The starting design is a 71-residue helical minibinder, modelled against BrxF, the P-loop-containing protein of the bacterial BREX-3 system.

Target sequence: MKLLSTLIKSFNVNMDLLKKITIPIIFCSLEPRLIKLIDECKYQKLSLNLELSKTLLKKEIHNRTQFVTDEVMEIVNSKHGPIFLIDYEMLFDPRYQIDVIKLFCELSRKTQIIVKWCGTFEDNHLIFATPDYSDYHSYNINNYQIICVN

Starting design: SNKEIAEAKAKRFQELAQLYLQTTDPEEKKRYKKEMKEIMMFLVENPEILDQVDPDKRRFMYQNVPIYPLN

A model of the two together, with the target as the first chain:
Amino acid sequence: MKLLSTLIKSFNVNMDLLKKITIPIIFCSLEPRLIKLIDECKYQKLSLNLELSKTLLKKEIHNRTQFVTDEVMEIVNSKHGPIFLIDYEMLFDPRYQIDVIKLFCELSRKTQIIVKWCGTFEDNHLIFATPDYSDYHSYNINNYQIICVN
Amino acid sequence: SNKEIAEAKAKRFQELAQLYLQTTDPEEKKRYKKEMKEIMMFLVENPEILDQVDPDKRRFMYQNVPIYPLN
């Protein structure tokens, strides 16, 4: 079976959608109306950069990379409720070898997840950085079960 | 001020990263990494200060959290 994404306009985002999602919503832009709706739906802001760094700074060197996905899941699951991911770009480090969009999909199985995309969106691709950077990534949204808001 | 502390920590972190890359002495590398780790531990425990660090410098610091070899 092929994974299919949905691309919608910010105008189409309402409280019913935010309360009933079962797959991630990825916001390529945020306007004041959307920020207000997200707050009204009780989404908790979460910085993975901060929380993951706290954990990784304490771990033994040999365990860091193979446990990063598990650590992210633990952090998110511990919050109990809908999560708004705002800072997570450290996950694009190629040493972790993580498909970040797939990770968002995995997180959404237990927790309602929305994300502010930290890069750009072009031609149905979620893009982080530029090709000359070692953490560059481009994700074809059609390969994932997500909702993109542009 | 939080901004002055943030700027000092970010500046020192960048200096240490350069020293780490330039030295071949294993004991100097250990000292530089230890101080870089201490700076990051301070900042993650004081997020109001970390928020005052320039965004590009914050990104650089986060990229250096996995500063040990993988394996």
């Amino acid at each position: 079976m092929k994974l299919l994404s949905t691309l919608i306009k910010s105008f189409n985002v309402n409280m019913d959608l935010l309360k009933k999602i079962t797959i991630p919503i990825i916001f390529c832009s945020l306007e004041p109306r959307l920020i207000k709706l997200i707050d009204e739906c009780k989404y908790q802001k979460l910085s993975l950069n901060l929380e993951l760094s706290k954990t990784l700074l304490k771990k033994e060197i040999h365990n860091r990379t193979q446990f990063v996905t598990d650590e992210v899941m633990e952090i998110v699951n511990s919050k109990h409720g809908p999560i708004f991911l705002i800072d997570y770009e450290m996950l694009f480090d190629p040493r972790y070898q993580i498909d970040v969009i797939k990770l968002f999909c995995e997180l959404s199985r237990k927790t309602q997840i929305i994300v502010k995309w930290c890069g750009t969106f072009e031609d149905n691709h979620l893009i982080f950085a530029t090709p000359d950077y070692s953490d560059y990534h481009s994700y074809n949204i059609n390969n994932y079960q997500i909702i993109c808001v542009n | 001020s939080n901004k002055e502390i943030a700027e000092a920590k970010a500046k020192r972190f960048q200096e240490l990263a350069q020293l780490y890359l330039q030295t071949t002495d294993p004991e100097e590398k250990k000292r530089y990494k230890k101080e870089m780790k201490e700076i990051m531990m301070f900042l993650v425990e004081n997020p109001e200060i970390l928020d005052q660090v320039d965004p590009d410098k914050r990104r650089f610091m986060y990229q250096n959290v996995p500063i040990y070899p993988l394996n």

The binder's second helix lays K37, M40, M41 and V44 against target L57, with V44 also reaching target L50 and K54. In its fourth helix, R59 and Q63 bond to target D135, Y62 rests on target N49 and S53, and V65, P66 and Y68 cover a patch including target M90, Y96 and R64.

All structures and binding effects here are computed and would need experiments to confirm them. Each step is compared with the best design so far, called the reference.

Q: Binder R59 lies against target F128 and forms a salt bridge with target D135. What is the expected binding outcome of R59→P?

A: Probably much weaker binding, and the model finds no reliable placement for the binder. Proline cannot make the salt bridge and may also distort the helix.

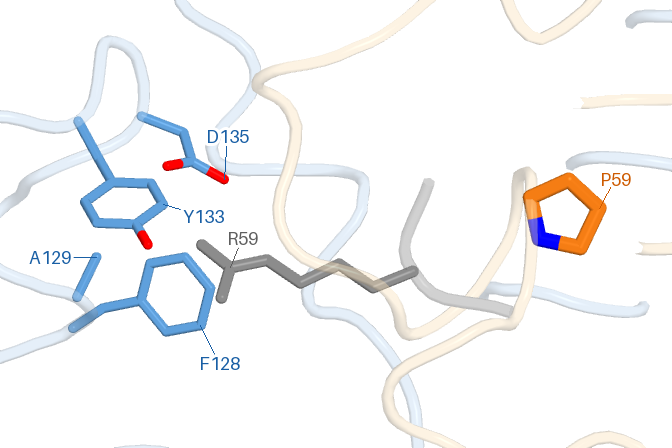
R59→P overlaid on the reference pose near target F128 and D135, with the old side chain gray, the new one orange and target residues blue. Here and below, any dashes link polar atoms that lie close in one sampled model; the text counts only contacts that most of the models share.

Q: Does R59→E, at the same contact with target F128 and D135, leave predicted binding intact?

A: No, it severely impairs it, again without a convincing pose. Glutamate suits helices but brings negative charge toward target D135 and E89. Together, the two replacements suggest that this acidic patch wants a positive partner.

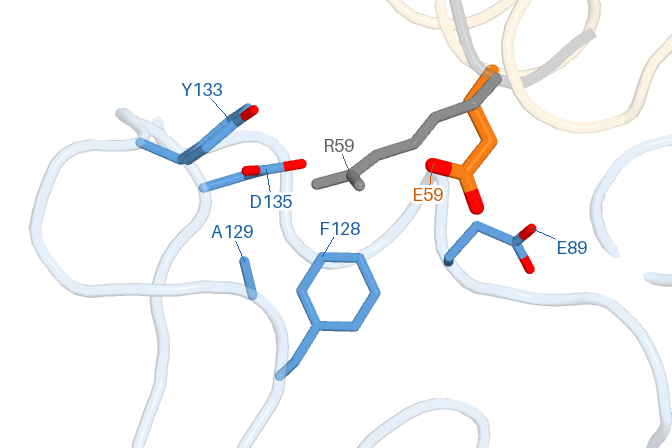
R59→E overlaid on the reference pose near target E89, F128 and D135.

Q: Binder Y68 packs against target I61 and R64. Does Y68→E reduce the binder's predicted affinity?

A: No, it raises it, and this variant becomes the reference. E68 only grazes target I61 and H62. Elsewhere, binder M41 reaches target K58, Q63 hydrogen-bonds to the backbone of target E89, and the backbone bond to target R95 passes from Q63 to V65, while V44 leaves target L57. Removing the ring may let its neighbours settle better.

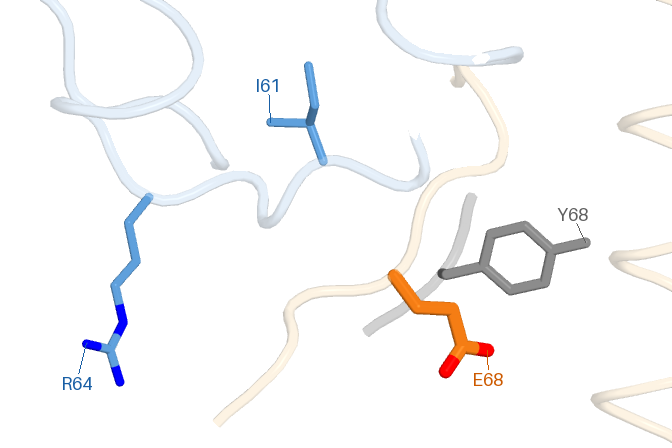
Y68→E beside target I61 and R64.

Q: Binder Y62 now touches target N49, S53 and M90. Where is the Y62→F variant predicted to land relative to the reference?

A: On par, so the reference stays. F62 keeps target N49 and M90 but lets go of S53. The hydroxyl appears to contribute little.

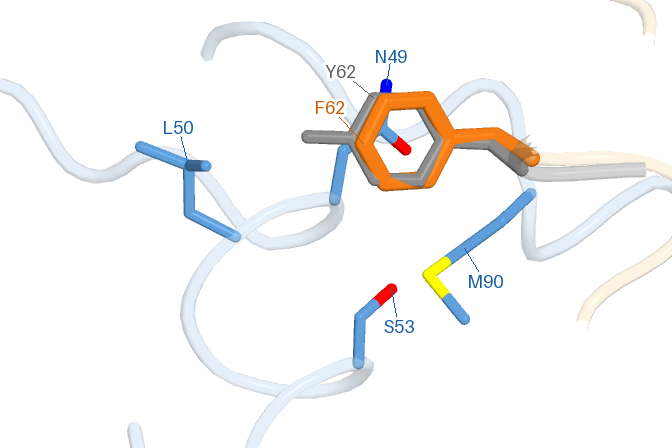
Y62→F among target N49, L50, S53 and M90.

Q: Binder M41 contacts target L57 and K58, E45 brushes target K58, and Q63 bonds to the backbone of target E89. What is the expected outcome of M41→V + E45→Y + Q63→H?

A: Probably greatly diminished binding. V41 keeps only target L57, Y45 lies against target K54, and H63 hydrogen-bonds to target R95 and D135. Binder K37 and V65 lose their hydrogen bonds, and Y62 leaves target S53. The new contacts apparently fail to cover the losses, but no single replacement can be blamed.

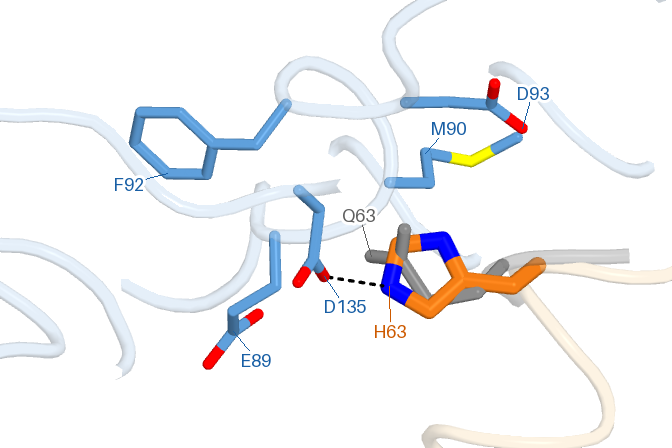
Q63→H near target E89, M90, D93 and D135.

Q: Binder Y62 sits on target N49, S53 and M90. Does Y62→M leave modelled binding intact?

A: No, it badly impairs it, leaving no dependable pose. Since phenylalanine is tolerated, this stretch of target helix probably needs a flat, rigid ring, which flexible methionine cannot imitate.

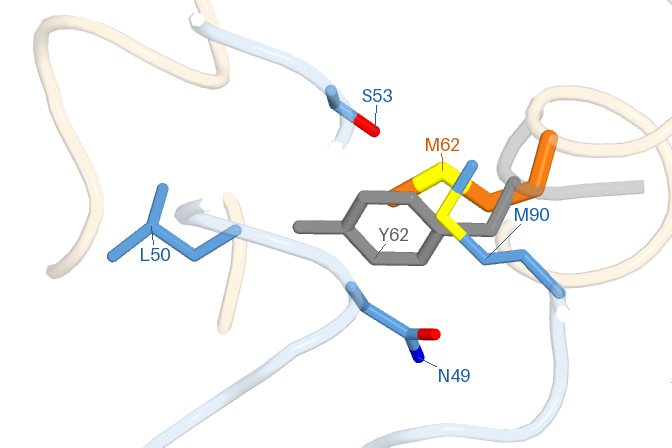
Y62→M beside target N49, L50, S53 and M90.

Q: Binder Q63 hydrogen-bonds to the backbone of target E89. Does Q63→L reduce predicted affinity?

A: No, it raises it, and L63 joins E68 in the new reference. Leucine lightly touches target E89, M90, F92, D93, F128 and D135, while binder K37 loses its bond to the backbone of target L57. Such faint contacts hardly explain the gain, though a nonpolar side chain may be easier to bury near that methionine and those phenylalanines.

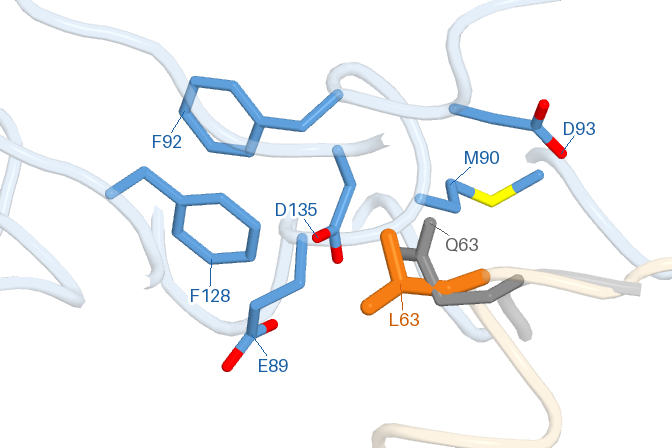
Q63→L among target E89, M90, F92, D93, F128 and D135.

Q: Binder I67 is currently tucked against target L56, N63 and Y96. Where is the I67→L variant expected to land relative to the reference?

A: Far below it. L67 merely skims target I61. Binder K37 regains its hydrogen bond, but M41 leaves target K58 and V65 loses its backbone bond to target R95. The two side chains are isomers, so the position of the branch probably matters.

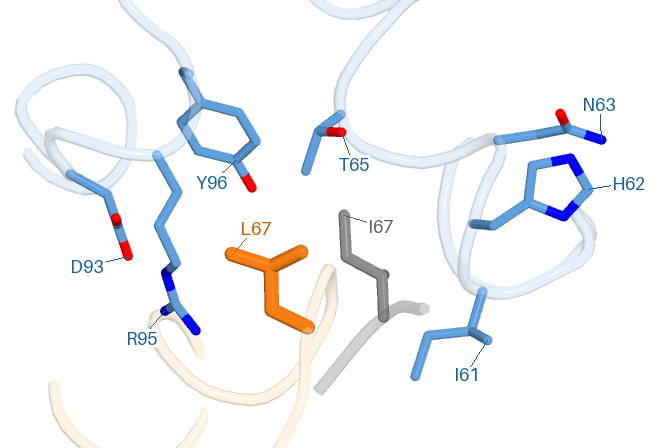
I67→L near target I61, N63, R95 and Y96.

Q: The binder's own L50, in its third helix, has only a glancing contact with the target's L50. What is the expected outcome of L50→A?

A: Probably much weaker binding. A50 makes no lasting target contact, binder I67 trades target N63 for R64 and R95, and M41 leaves target K58. So small a direct loss is a poor explanation; the leucine may instead brace the binder's fold.

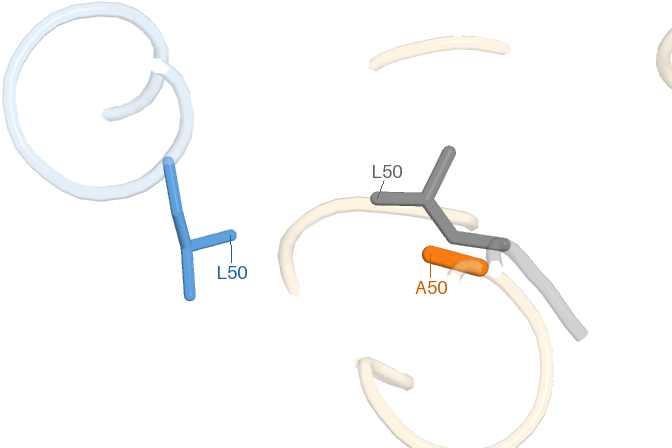
Binder L50→A opposite target L50.

Q: Binder I67 contacts target L56, N63 and Y96. Does I67→Q leave predicted binding intact?

A: No, it impairs it sharply, although Q67 touches target L56, I61 and Y96 and hydrogen-bonds to Y96. Binder K37, M41 and V65 change as they do with leucine, and P66 also leaves target L57. With a polar and a nonpolar substitute both faring poorly, isoleucine's shape is the likely requirement.

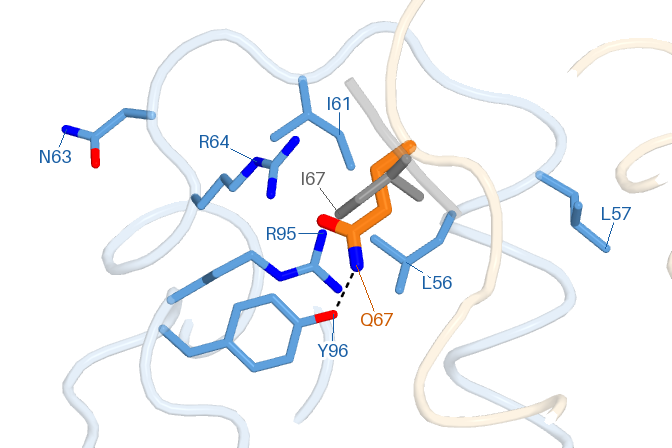
I67→Q among target L56, I61, R64 and Y96.

Q: Binder P47 has no persistent target contact, Y62 rests on target N49 and S53, and N64 grazes target D93 and R95. Does P47→E + Y62→F + N64→H reduce predicted affinity?

A: Yes, greatly. E47 touches target L50 and forms a salt bridge with K54, though close to the like-charged E51. F62 adds target L50, H64 holds no steady contact, and binder L63 settles against target E89. Meanwhile, binder M41, R59 and V65 lose target K58, F128 and R95, respectively. These contacts do not single out a cause.

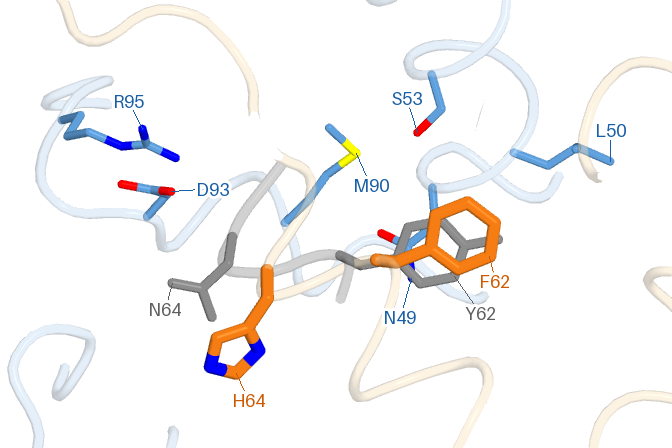
Y62→F + N64→H near target N49, S53, D93 and R95.

Q: Binder P47 is clear of the target, Y62 touches target N49 and S53, and E68 brushes target H62 and N63. Where is P47→E + Y62→F + E68→L predicted to land relative to the reference?

A: Above it, and all three replacements carry forward. E47 and F62 make the same contacts as in the previous step, and the same three contacts are lost. Here, however, the binder shifts: L68 lies on target L57, R59 forms a salt bridge with target E89, L63 packs against that glutamate, and V65 meets target M90. Leucine may help by covering the hydrophobic L57, but this variant also retains binder N64, so the contrast does not isolate L68.

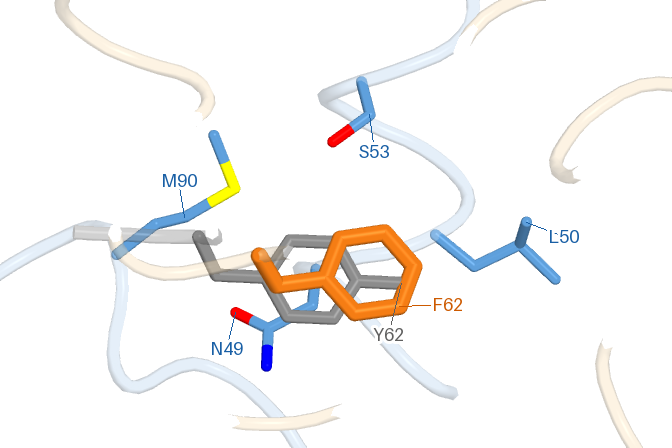
Y62→F beside target N49, L50, S53 and M90.

Q: Binder M41 now touches target L57. What is the expected binding outcome of M41→L?

A: Probably unchanged binding, so M41 stays. L41 keeps target L57 and adds K58. Either nonpolar side chain seems able to cover this spot.

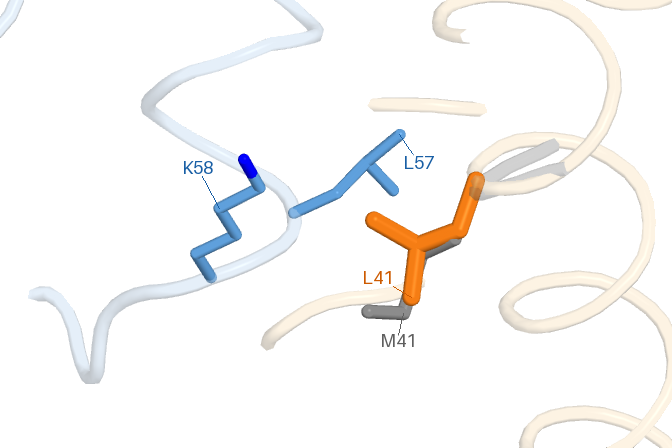
M41→L against target L57 and K58.

Q: Binder L21 and K57 make no regular target contact, while M41 lies on target L57. Does L21→K + M41→L + K57→L leave predicted binding intact?

A: No, it impairs it heavily. K21 and binder L57 stay off the target, yet the pose moves. Binder L41 and V44 leave target L57, with L41 touching K58, and binder V65 and P66 leave target M90. Binder L63, I67 and L68 pick up target M90, L56 and R95, respectively. Because M41→L alone is neutral, the other replacements are suspect, perhaps through the binder's fold.

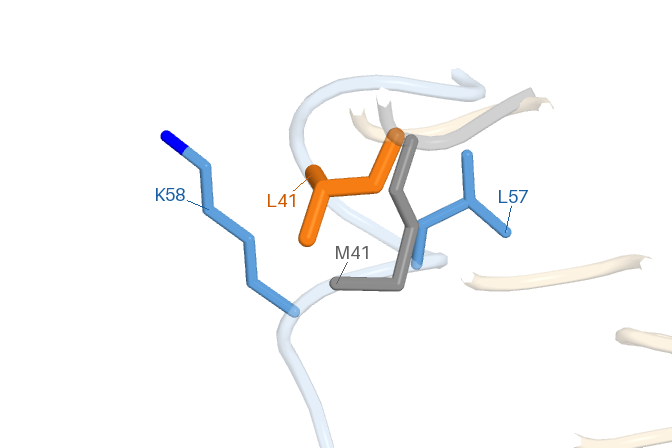
M41→L near target L57 and K58.

Q: Binder Q18, in the first helix, has no sustained contact with the target. Does Q18→K reduce predicted affinity?

A: No, it leaves it about as is, and the reference stands. K18 also stays clear of the target, which probably explains why the added charge matters little.

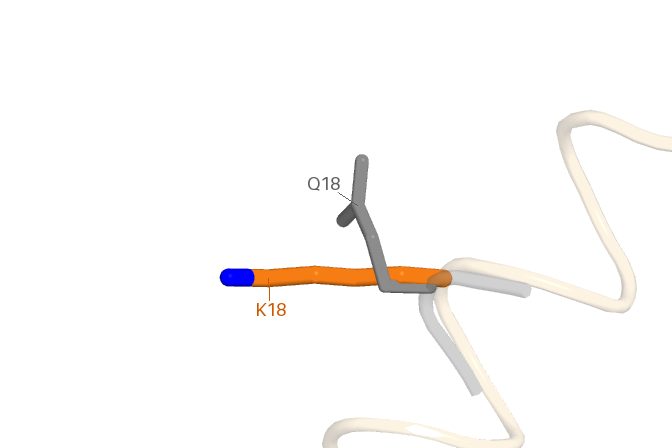
Q18→K, with no target residue close enough to draw.

Q: Binder K37 touches target L57, V44 spans target L50, K54 and L57, and F62 covers target N49, L50 and S53. Where is K37→Y + V44→I + F62→I predicted to land relative to the reference?

A: Far below it, with no trustworthy pose. Losing the ring at 62 echoes the methionine result, but extra bulk at 37 and 44 could also crowd the target helix.

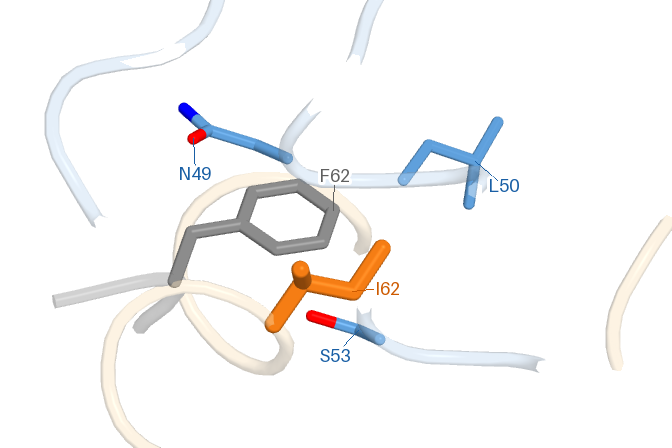
F62→I beside target N49, L50 and S53.

The best design overall carries P47→E + Y62→F + Q63→L + Y68→L relative to the start. Its predicted binding is far better, and its interface is modelled with confidence.

Final design: SNKEIAEAKAKRFQELAQLYLQTTDPEEKKRYKKEMKEIMMFLVENEEILDQVDPDKRRFMFLNVPILPLN

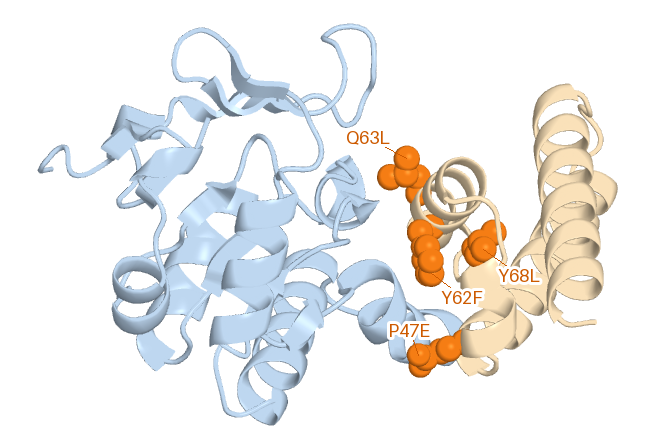
The whole final complex, with the target pale blue, the binder pale orange and side chains that differ from the start as orange spheres.

The predictions favor a largely nonpolar cover for target L57, supplied by binder M40, M41, V44, V65, L68 and the stalk of K37, with leucine also acceptable at 41. They favor an aromatic ring at binder 62 against target N49, L50 and S53, and leucine at 63 beside target E89. Binder P66 rests on target M90, D93 and Y96, and its backbone hydrogen-bonds to target R64.

For charge, they favor arginine at binder 59, facing the acidic patch of target E89 and D135. Glutamate at 47 pairs with target K54, although its separate benefit is untested.

The predictions argue against proline or glutamate at binder 59, methionine at 62, leucine or glutamine at 67, and alanine at 50. Binder I67 and L50 are not among the final design's main contacts, yet replacing either is costly where tried, so this target appears to reward the shape that supports an interface as well as the contacts within it.